The target is a cobalamin binding protein from Armatimonadota, possibly a single domain of it.

Target sequence: MYTYDMMEEMSECTVLSCPAQFSRLSAEAKLFQSLSDATRLAILKALVVRPLRVVDLCALTGRAQPNVSAHLACLRDSGLVIGKPKGRETYYAIAEPEMIAALKATERVVSKVGHRICGCPLLPLLEQ

Starting nanobody (VHH), numbered sequentially like the target: QVQLVETGGGLVQAGGSLRLSCAASGNIEDLDRMGWYRQAPGKQRELVAAIILEGLLFYADSVQGRFTISRDNAKNAVYLQMNSLTPEDTAVYFCNAAKRVSPYSDEYYEYWGQGTQVTVSS

Folding the sequences together gives this model.
Amino acid sequence: MYTYDMMEEMSECTVLSCPAQFSRLSAEAKLFQSLSDATRLAILKALVVRPLRVVDLCALTGRAQPNVSAHLACLRDSGLVIGKPKGRETYYAIAEPEMIAALKATERVVSKVGHRICGCPLLPLLEQ
Amino acid sequence: QVQLVETGGGLVQAGGSLRLSCAASGNIEDLDRMGWYRQAPGKQRELVAAIILEGLLFYADSVQGRFTISRDNAKNAVYLQMNSLTPEDTAVYFCNAAKRVSPYSDEYYEYWGQGTQVTVSS
């Protein structure tokens, strides 16, 4: 079994820098690619309501703490999540307010065409 | 202001089923999370099931596979279908909802129903 915590130093979510000739479209594409992981998406959705601790996110996503912590590190390095210390605990929150609006908008799109999206043979299903 | 009213509780024999309903006094599409908590005598209230936005479902380990949460926006309601009930499911069940105040604040509103008793006899 492969676990994220057995990889010492590199996150699979490490985002390549955008060189000067890199188009904004390419950056947007990488943003959506980084969000296509089912666990990272679930973490972001859980954070829409309020900041949460790692233990809360583990409970809500059903994933083990090392896995959730690795995805949080990826989201933090990408600027999408920020950690806020509160006593002995860290609460995580969505760092970019526009991401909240985007997540809600995608829910509305999926409510309308989700069946067609899931049935599309050119779009592979996400592993859970 | 959102008011939540639970119905559907009652007495049922072990192995039976119940369906709880939670009617809201506002458009539930405006809520970011809806769910069910339960509290057994002498125990802390625990989260049982939740819908976050429309795509993230949560179930406590003790109810996974037996309970199903759903929402019906046309009826402005959230449901908890409880199957294969055991005496350990005996508790007061509370409907709960939450809404973020704005994208630019960590503040949120939280709303609670009055609770409905579920009693599972052996």

Nothing here is measured in the laboratory: the structures are predicted, and each outcome rests on a computed score.

## Variant 1: Y108R

Tyr108, in the binder's CDR3, packs against target Arg50. Replacing it with arginine is strongly disfavored by the calculation, and the mutation is dropped. No reliable binding mode emerges, so new contacts cannot be assigned. An aromatic ring can lie against an arginine side chain, whereas a second positive charge probably repels it.

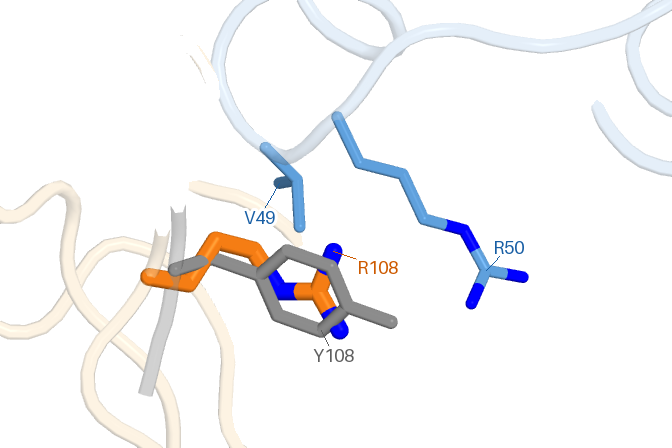
Y108R near target Val49 and Arg50, with the old side chain gray, the new one orange and target residues blue. Dashes in these pictures mark polar contacts in a single prediction; the description keeps to bonds found in a majority of the models.

## Variant 2: R33Q

Arg33, in CDR1, holds its positive charge close to that of target Arg50. With glutamine in its place, predicted affinity increases, and R33Q enters the parent sequence. Gln33 packs against target Val49 and hydrogen bonds to Arg50, while binder Leu53 loses contact with target Lys104. The gain probably comes from exchanging a repulsive charge for a neutral, polar group.

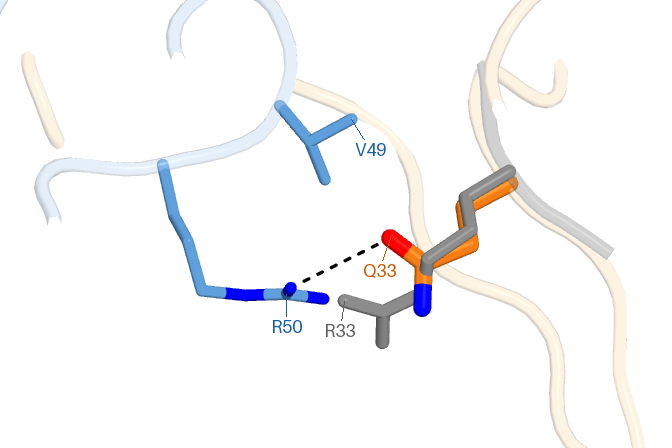
R33Q beside target Val49 and Arg50.

## Variant 3: Y108N

Binder Tyr108, which rests on target Arg50, is changed to asparagine. The variant is far inferior by the score, and tyrosine stays. The model cannot place this binder with confidence. Since a neutral residue fares poorly too, repulsion alone cannot explain position 108; loss of the broad aromatic surface is the likelier common cause.

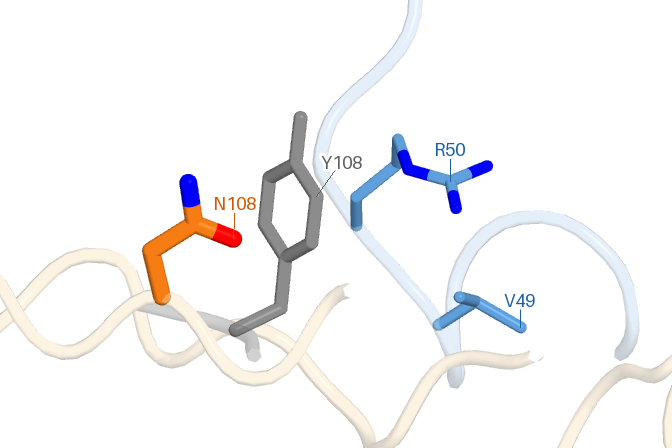
Y108N overlaid on the parent's pose, with target Val49 and Arg50.

## Variant 4: Q33V

Binder Gln33 touches target Val49 and hydrogen bonds to target Arg50. On mutation to valine, predicted affinity decreases, so glutamine is retained. Val33 keeps the Val49 contact but cannot make the hydrogen bond. Binder Leu53 regains target Lys104, and binder Leu56 loses target Ala46. A short, nonpolar side chain seems a poorer neighbor for Arg50 than a longer amide.

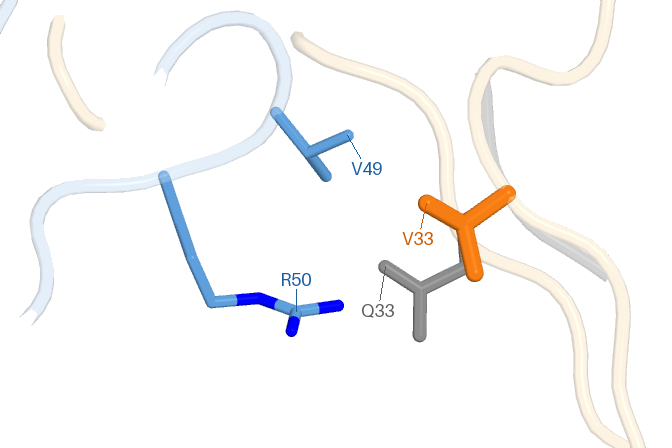
Q33V with target Val49 and Arg50.

## Variant 5: Y59M

Tyr59, in CDR2, makes no consistent contact with the target. Methionine at this position leaves the score essentially unchanged and is not adopted. Met59 has no stable target partner either, suggesting that this side chain contributes little to the interface.

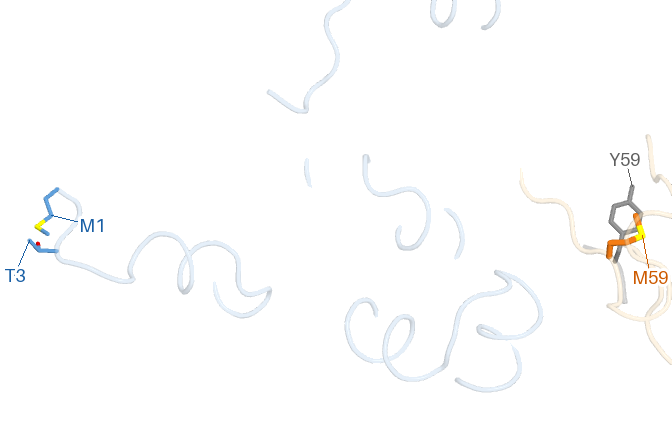
Y59M shown with target Met1 and Thr3.

## Variant 6: G55L and L57D

Two CDR2 residues change together: Gly55, which only grazes target Glu107, becomes leucine, and Leu57, which has no lasting target contact, becomes aspartate. The pair is favored by the calculation, and both mutations join the parent sequence.

Leu55 makes a backbone hydrogen bond to Glu107 and packs against Glu107 and target Val110. Asp57 remains without a steady partner, and binder Leu56 loses target Ala46. Added nonpolar packing along the target helix is a plausible explanation, but neither mutation is tested alone, so the gain cannot be assigned to either.

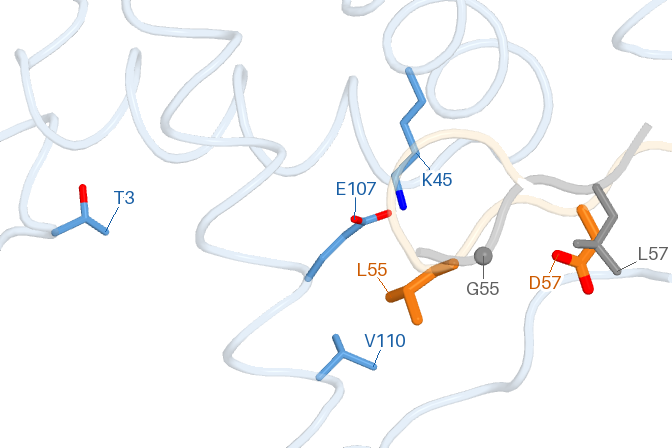
G55L and L57D with target Thr3, Lys45, Glu107 and Val110.

## Variant 7: R100V

Binder Arg100, in CDR3, hydrogen bonds to the backbone of target Leu47 and Val48 and packs against target Ile100. Valine here causes a large decrease in predicted affinity, and arginine is kept.

Val100 touches target Val48 and Val49, without the hydrogen bonds. Other contacts shift: binder Asp32 and Gln33 leave Val49, binder Leu53 trades target Lys45 for Lys104, and binder Ile52 and Phe58 pick up target Ala46. Arginine probably anchors the loop by donating hydrogen bonds to carbonyls at the end of a target helix, which a valine side chain cannot do.

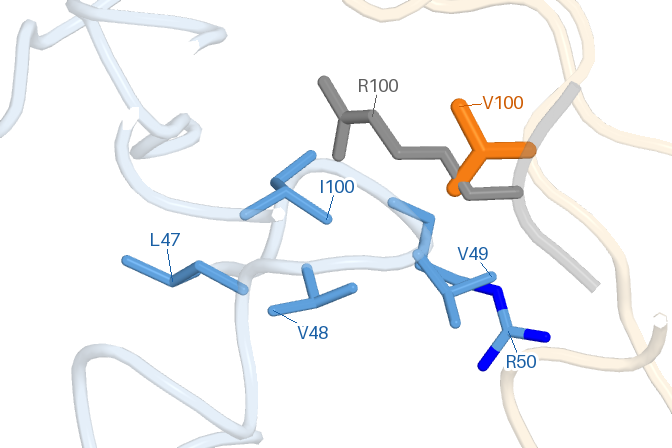
R100V among target Leu47, Val48, Val49, Arg50 and Ile100.

## Variant 8: L55W

Binder Leu55 packs against target Glu107 and Val110, with a backbone hydrogen bond to Glu107. The tryptophan variant is inferior by the score, leaving leucine in place. Trp55 contacts Glu107 and target Ser111 but loses both Val110 and the hydrogen bond, while binder Ile52 gains target Ala46. The indole ring may be too bulky to sit where leucine does.

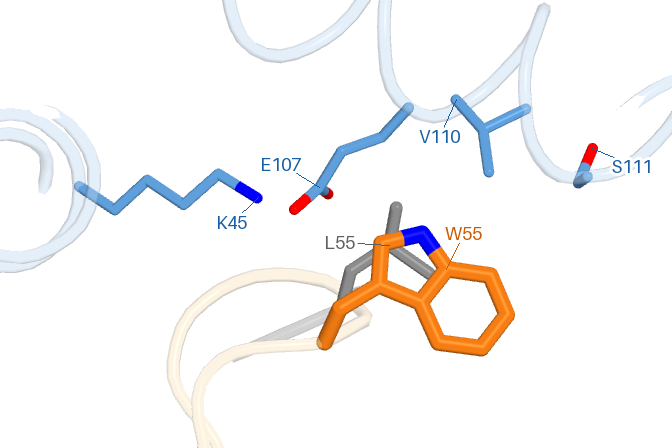
L55W with target Lys45, Glu107, Val110 and Ser111.

## Variant 9: A98I

Binder Ala98, in CDR3, makes only marginal contact with target Val49 and Arg50. Predicted affinity increases when it becomes isoleucine, and A98I is carried into the parent sequence. Ile98 packs against both residues. The larger side chain likely fills space left by alanine, meeting the valine and the aliphatic part of the arginine without adding charge.

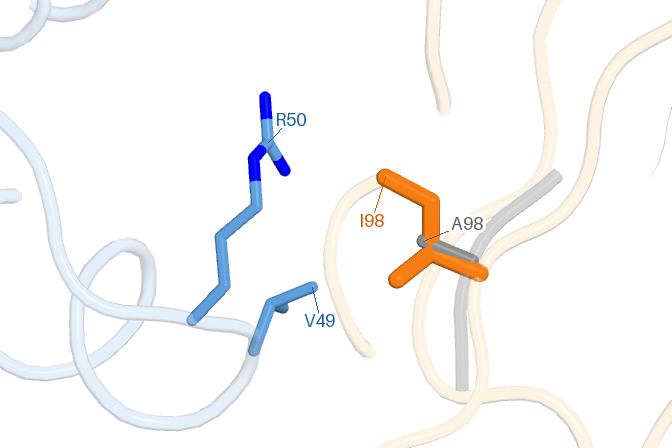
A98I next to target Val49 and Arg50.

## Variant 10: L53V

Leu53, in CDR2, contacts target Lys45, Val48, Val49 and Glu107, bridging two helices. The calculation disfavors shortening it to valine, and the parent sequence stands. Val53 reaches only Val48 and Glu107. Binder Glu54 also loses its backbone hydrogen bond to Glu107, although binder Tyr104 gains a hydrogen bond to target Glu98. Leucine's extra reach appears necessary to fill this site and seat the neighboring backbone.

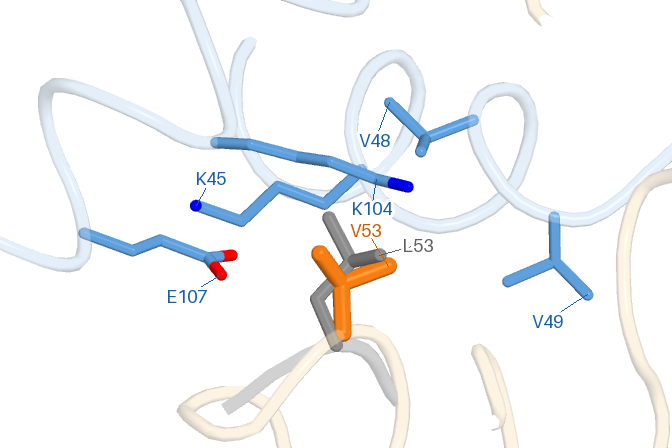
L53V amid target Lys45, Val48, Val49, Lys104 and Glu107.

## Variant 11: R100Y

Tyrosine replaces binder Arg100, which lies against target Ile100 and hydrogen bonds to the main chain of target Leu47 and Val48. Predicted affinity decreases sharply, and the mutation is discarded. The predicted pose is too uncertain to read contacts from. Together with R100V, the result suggests that size is no substitute for arginine's multiple hydrogen bond donors and positive charge.

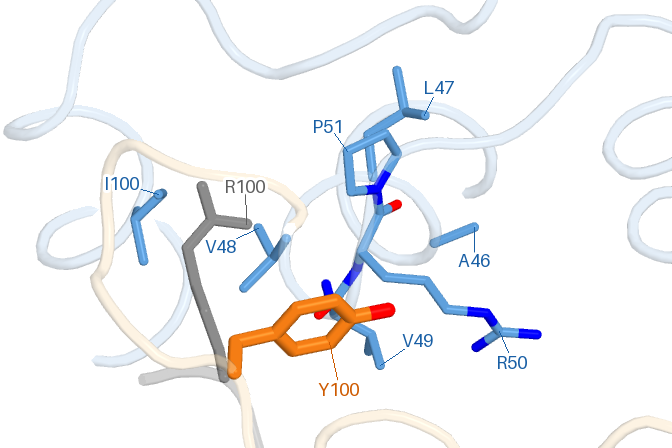
R100Y overlaid on the parent's pose, with target Ala46 through Pro51 and Ile100.

## Variant 12: E54R

Glu54, in CDR2, forms a backbone hydrogen bond to target Glu107, with the two negative charges close together. Reversing the charge with arginine gives a comparable score, so glutamate remains. Arg54 preserves the hydrogen bond and packs against Glu107, but forms no salt bridge. The backbone interaction, available to either residue, seems to matter more here than side chain charge.

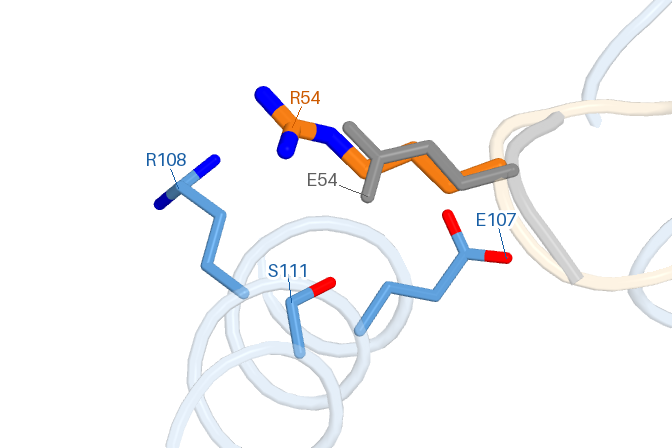
E54R near target Glu107, Arg108 and Ser111.

## Variant 13: L53N

Binder Leu53, packed among target Lys45, Val48, Val49 and Glu107, is mutated to asparagine. This variant is far inferior by the score and is not retained.

Asn53 hydrogen bonds to the Lys45 backbone and touches Val48 and Glu107, but misses Val49. Binder Glu54 and Leu55 both lose their backbone hydrogen bonds to Glu107, and binder Leu56 loses target Ala42; binder Tyr104 gains a hydrogen bond to target Glu98. A polar amide in this largely nonpolar site probably unsettles CDR2, consistent with a greater penalty than for valine.

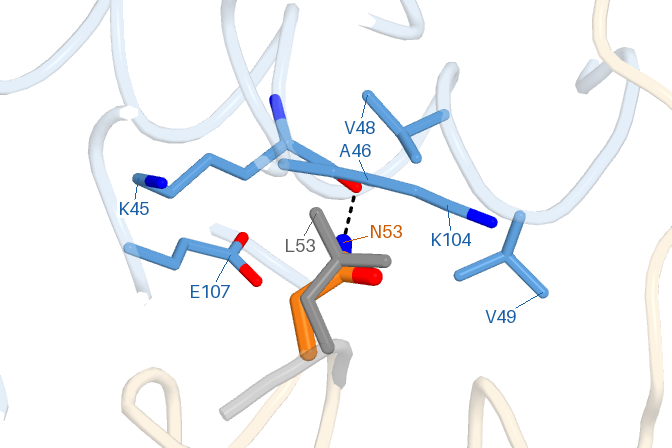
L53N with target Lys45, Ala46, Val48, Val49, Lys104 and Glu107.

## Variant 14: Q33A

In the current parent, binder Gln33 packs against target Val49, though its hydrogen bond to target Arg50 is no longer evident. Truncation to alanine is disfavored by the calculation, and glutamine is kept. Ala33 still touches Val49, so the contacts do not explain the decrease. As with valine, the loss of length or polarity may be responsible.

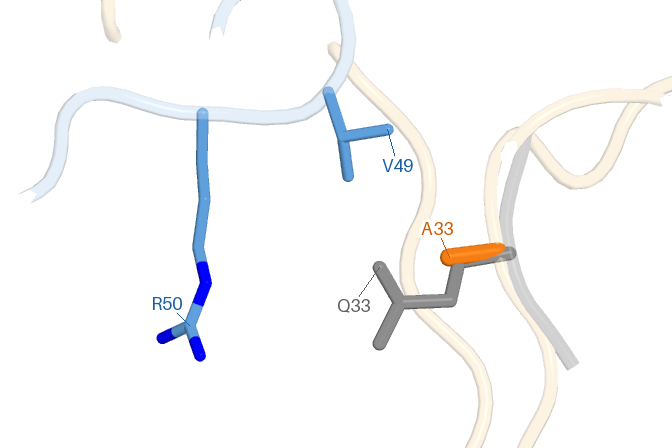
Q33A beside target Val49 and Arg50.

## Variant 15: D106E

Asp106, in CDR3, packs against target Pro51 and forms a salt bridge with target Lys84. Lengthening it to glutamate has no appreciable effect on predicted affinity, and aspartate stays. Glu106 maintains both interactions and adds packing against Lys84 and target Ala93. Either acid apparently reaches the lysine, and the extra contacts bring no evident benefit.

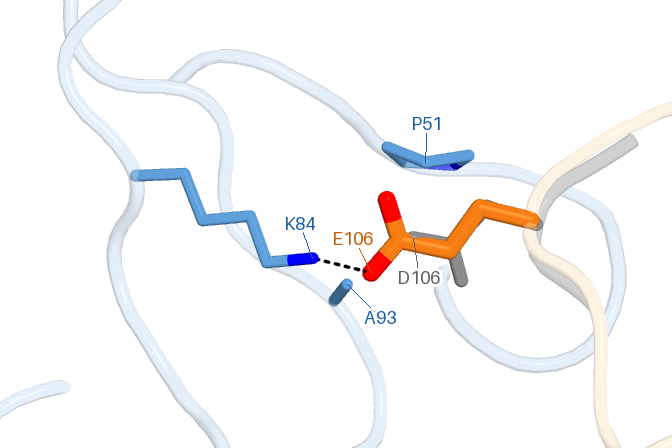
D106E with target Pro51, Lys84 and Ala93.

## Resulting design and target preferences

The best design carries R33Q, G55L, L57D and A98I. It is far superior to the starting nanobody by the score, and its interface is predicted with confidence.

Final sequence: QVQLVETGGGLVQAGGSLRLSCAASGNIEDLDQMGWYRQAPGKQRELVAAIILELLDFYADSVQGRFTISRDNAKNAVYLQMNSLTPEDTAVYFCNAIKRVSPYSDEYYEYWGQGTQVTVSS

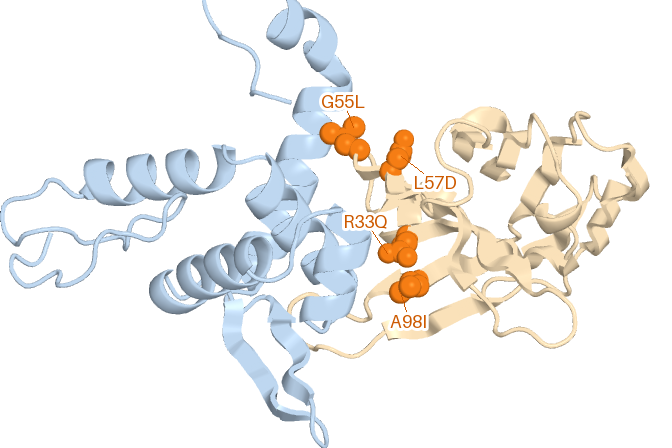
The whole final complex, with the target pale blue, the binder pale orange and side chains that differ from the start as orange spheres.

The predictions favor a binder that surrounds the target segment from Lys45 to Pro51. Three binder positions are especially sensitive: arginine at 100 for hydrogen bonds to the Leu47 and Val48 backbone, tyrosine at 108 for an aromatic face against Arg50, and leucine at 53 for nonpolar packing on Val48 and Val49. Beside target Val49 and Arg50, the calculation prefers neutral glutamine at binder position 33 and isoleucine over alanine at 98.

Along the neighboring target helix, the favored arrangement has backbone hydrogen bonds from binder positions 54 and 55 to Glu107, with leucine at 55 reaching Val110. Binder Asp32 and Asp106 form salt bridges with target Lys104 and Lys84, respectively, although neither charge is tested by removal. The substitutions tried at binder positions 54, 59 and 106 make little difference.

By these predictions, a binder should avoid positive charge next to target Arg50, loss of the ring at position 108, replacement of its own Arg100, short side chains at 33, shorter or polar ones at 53, and a residue as bulky as tryptophan at 55.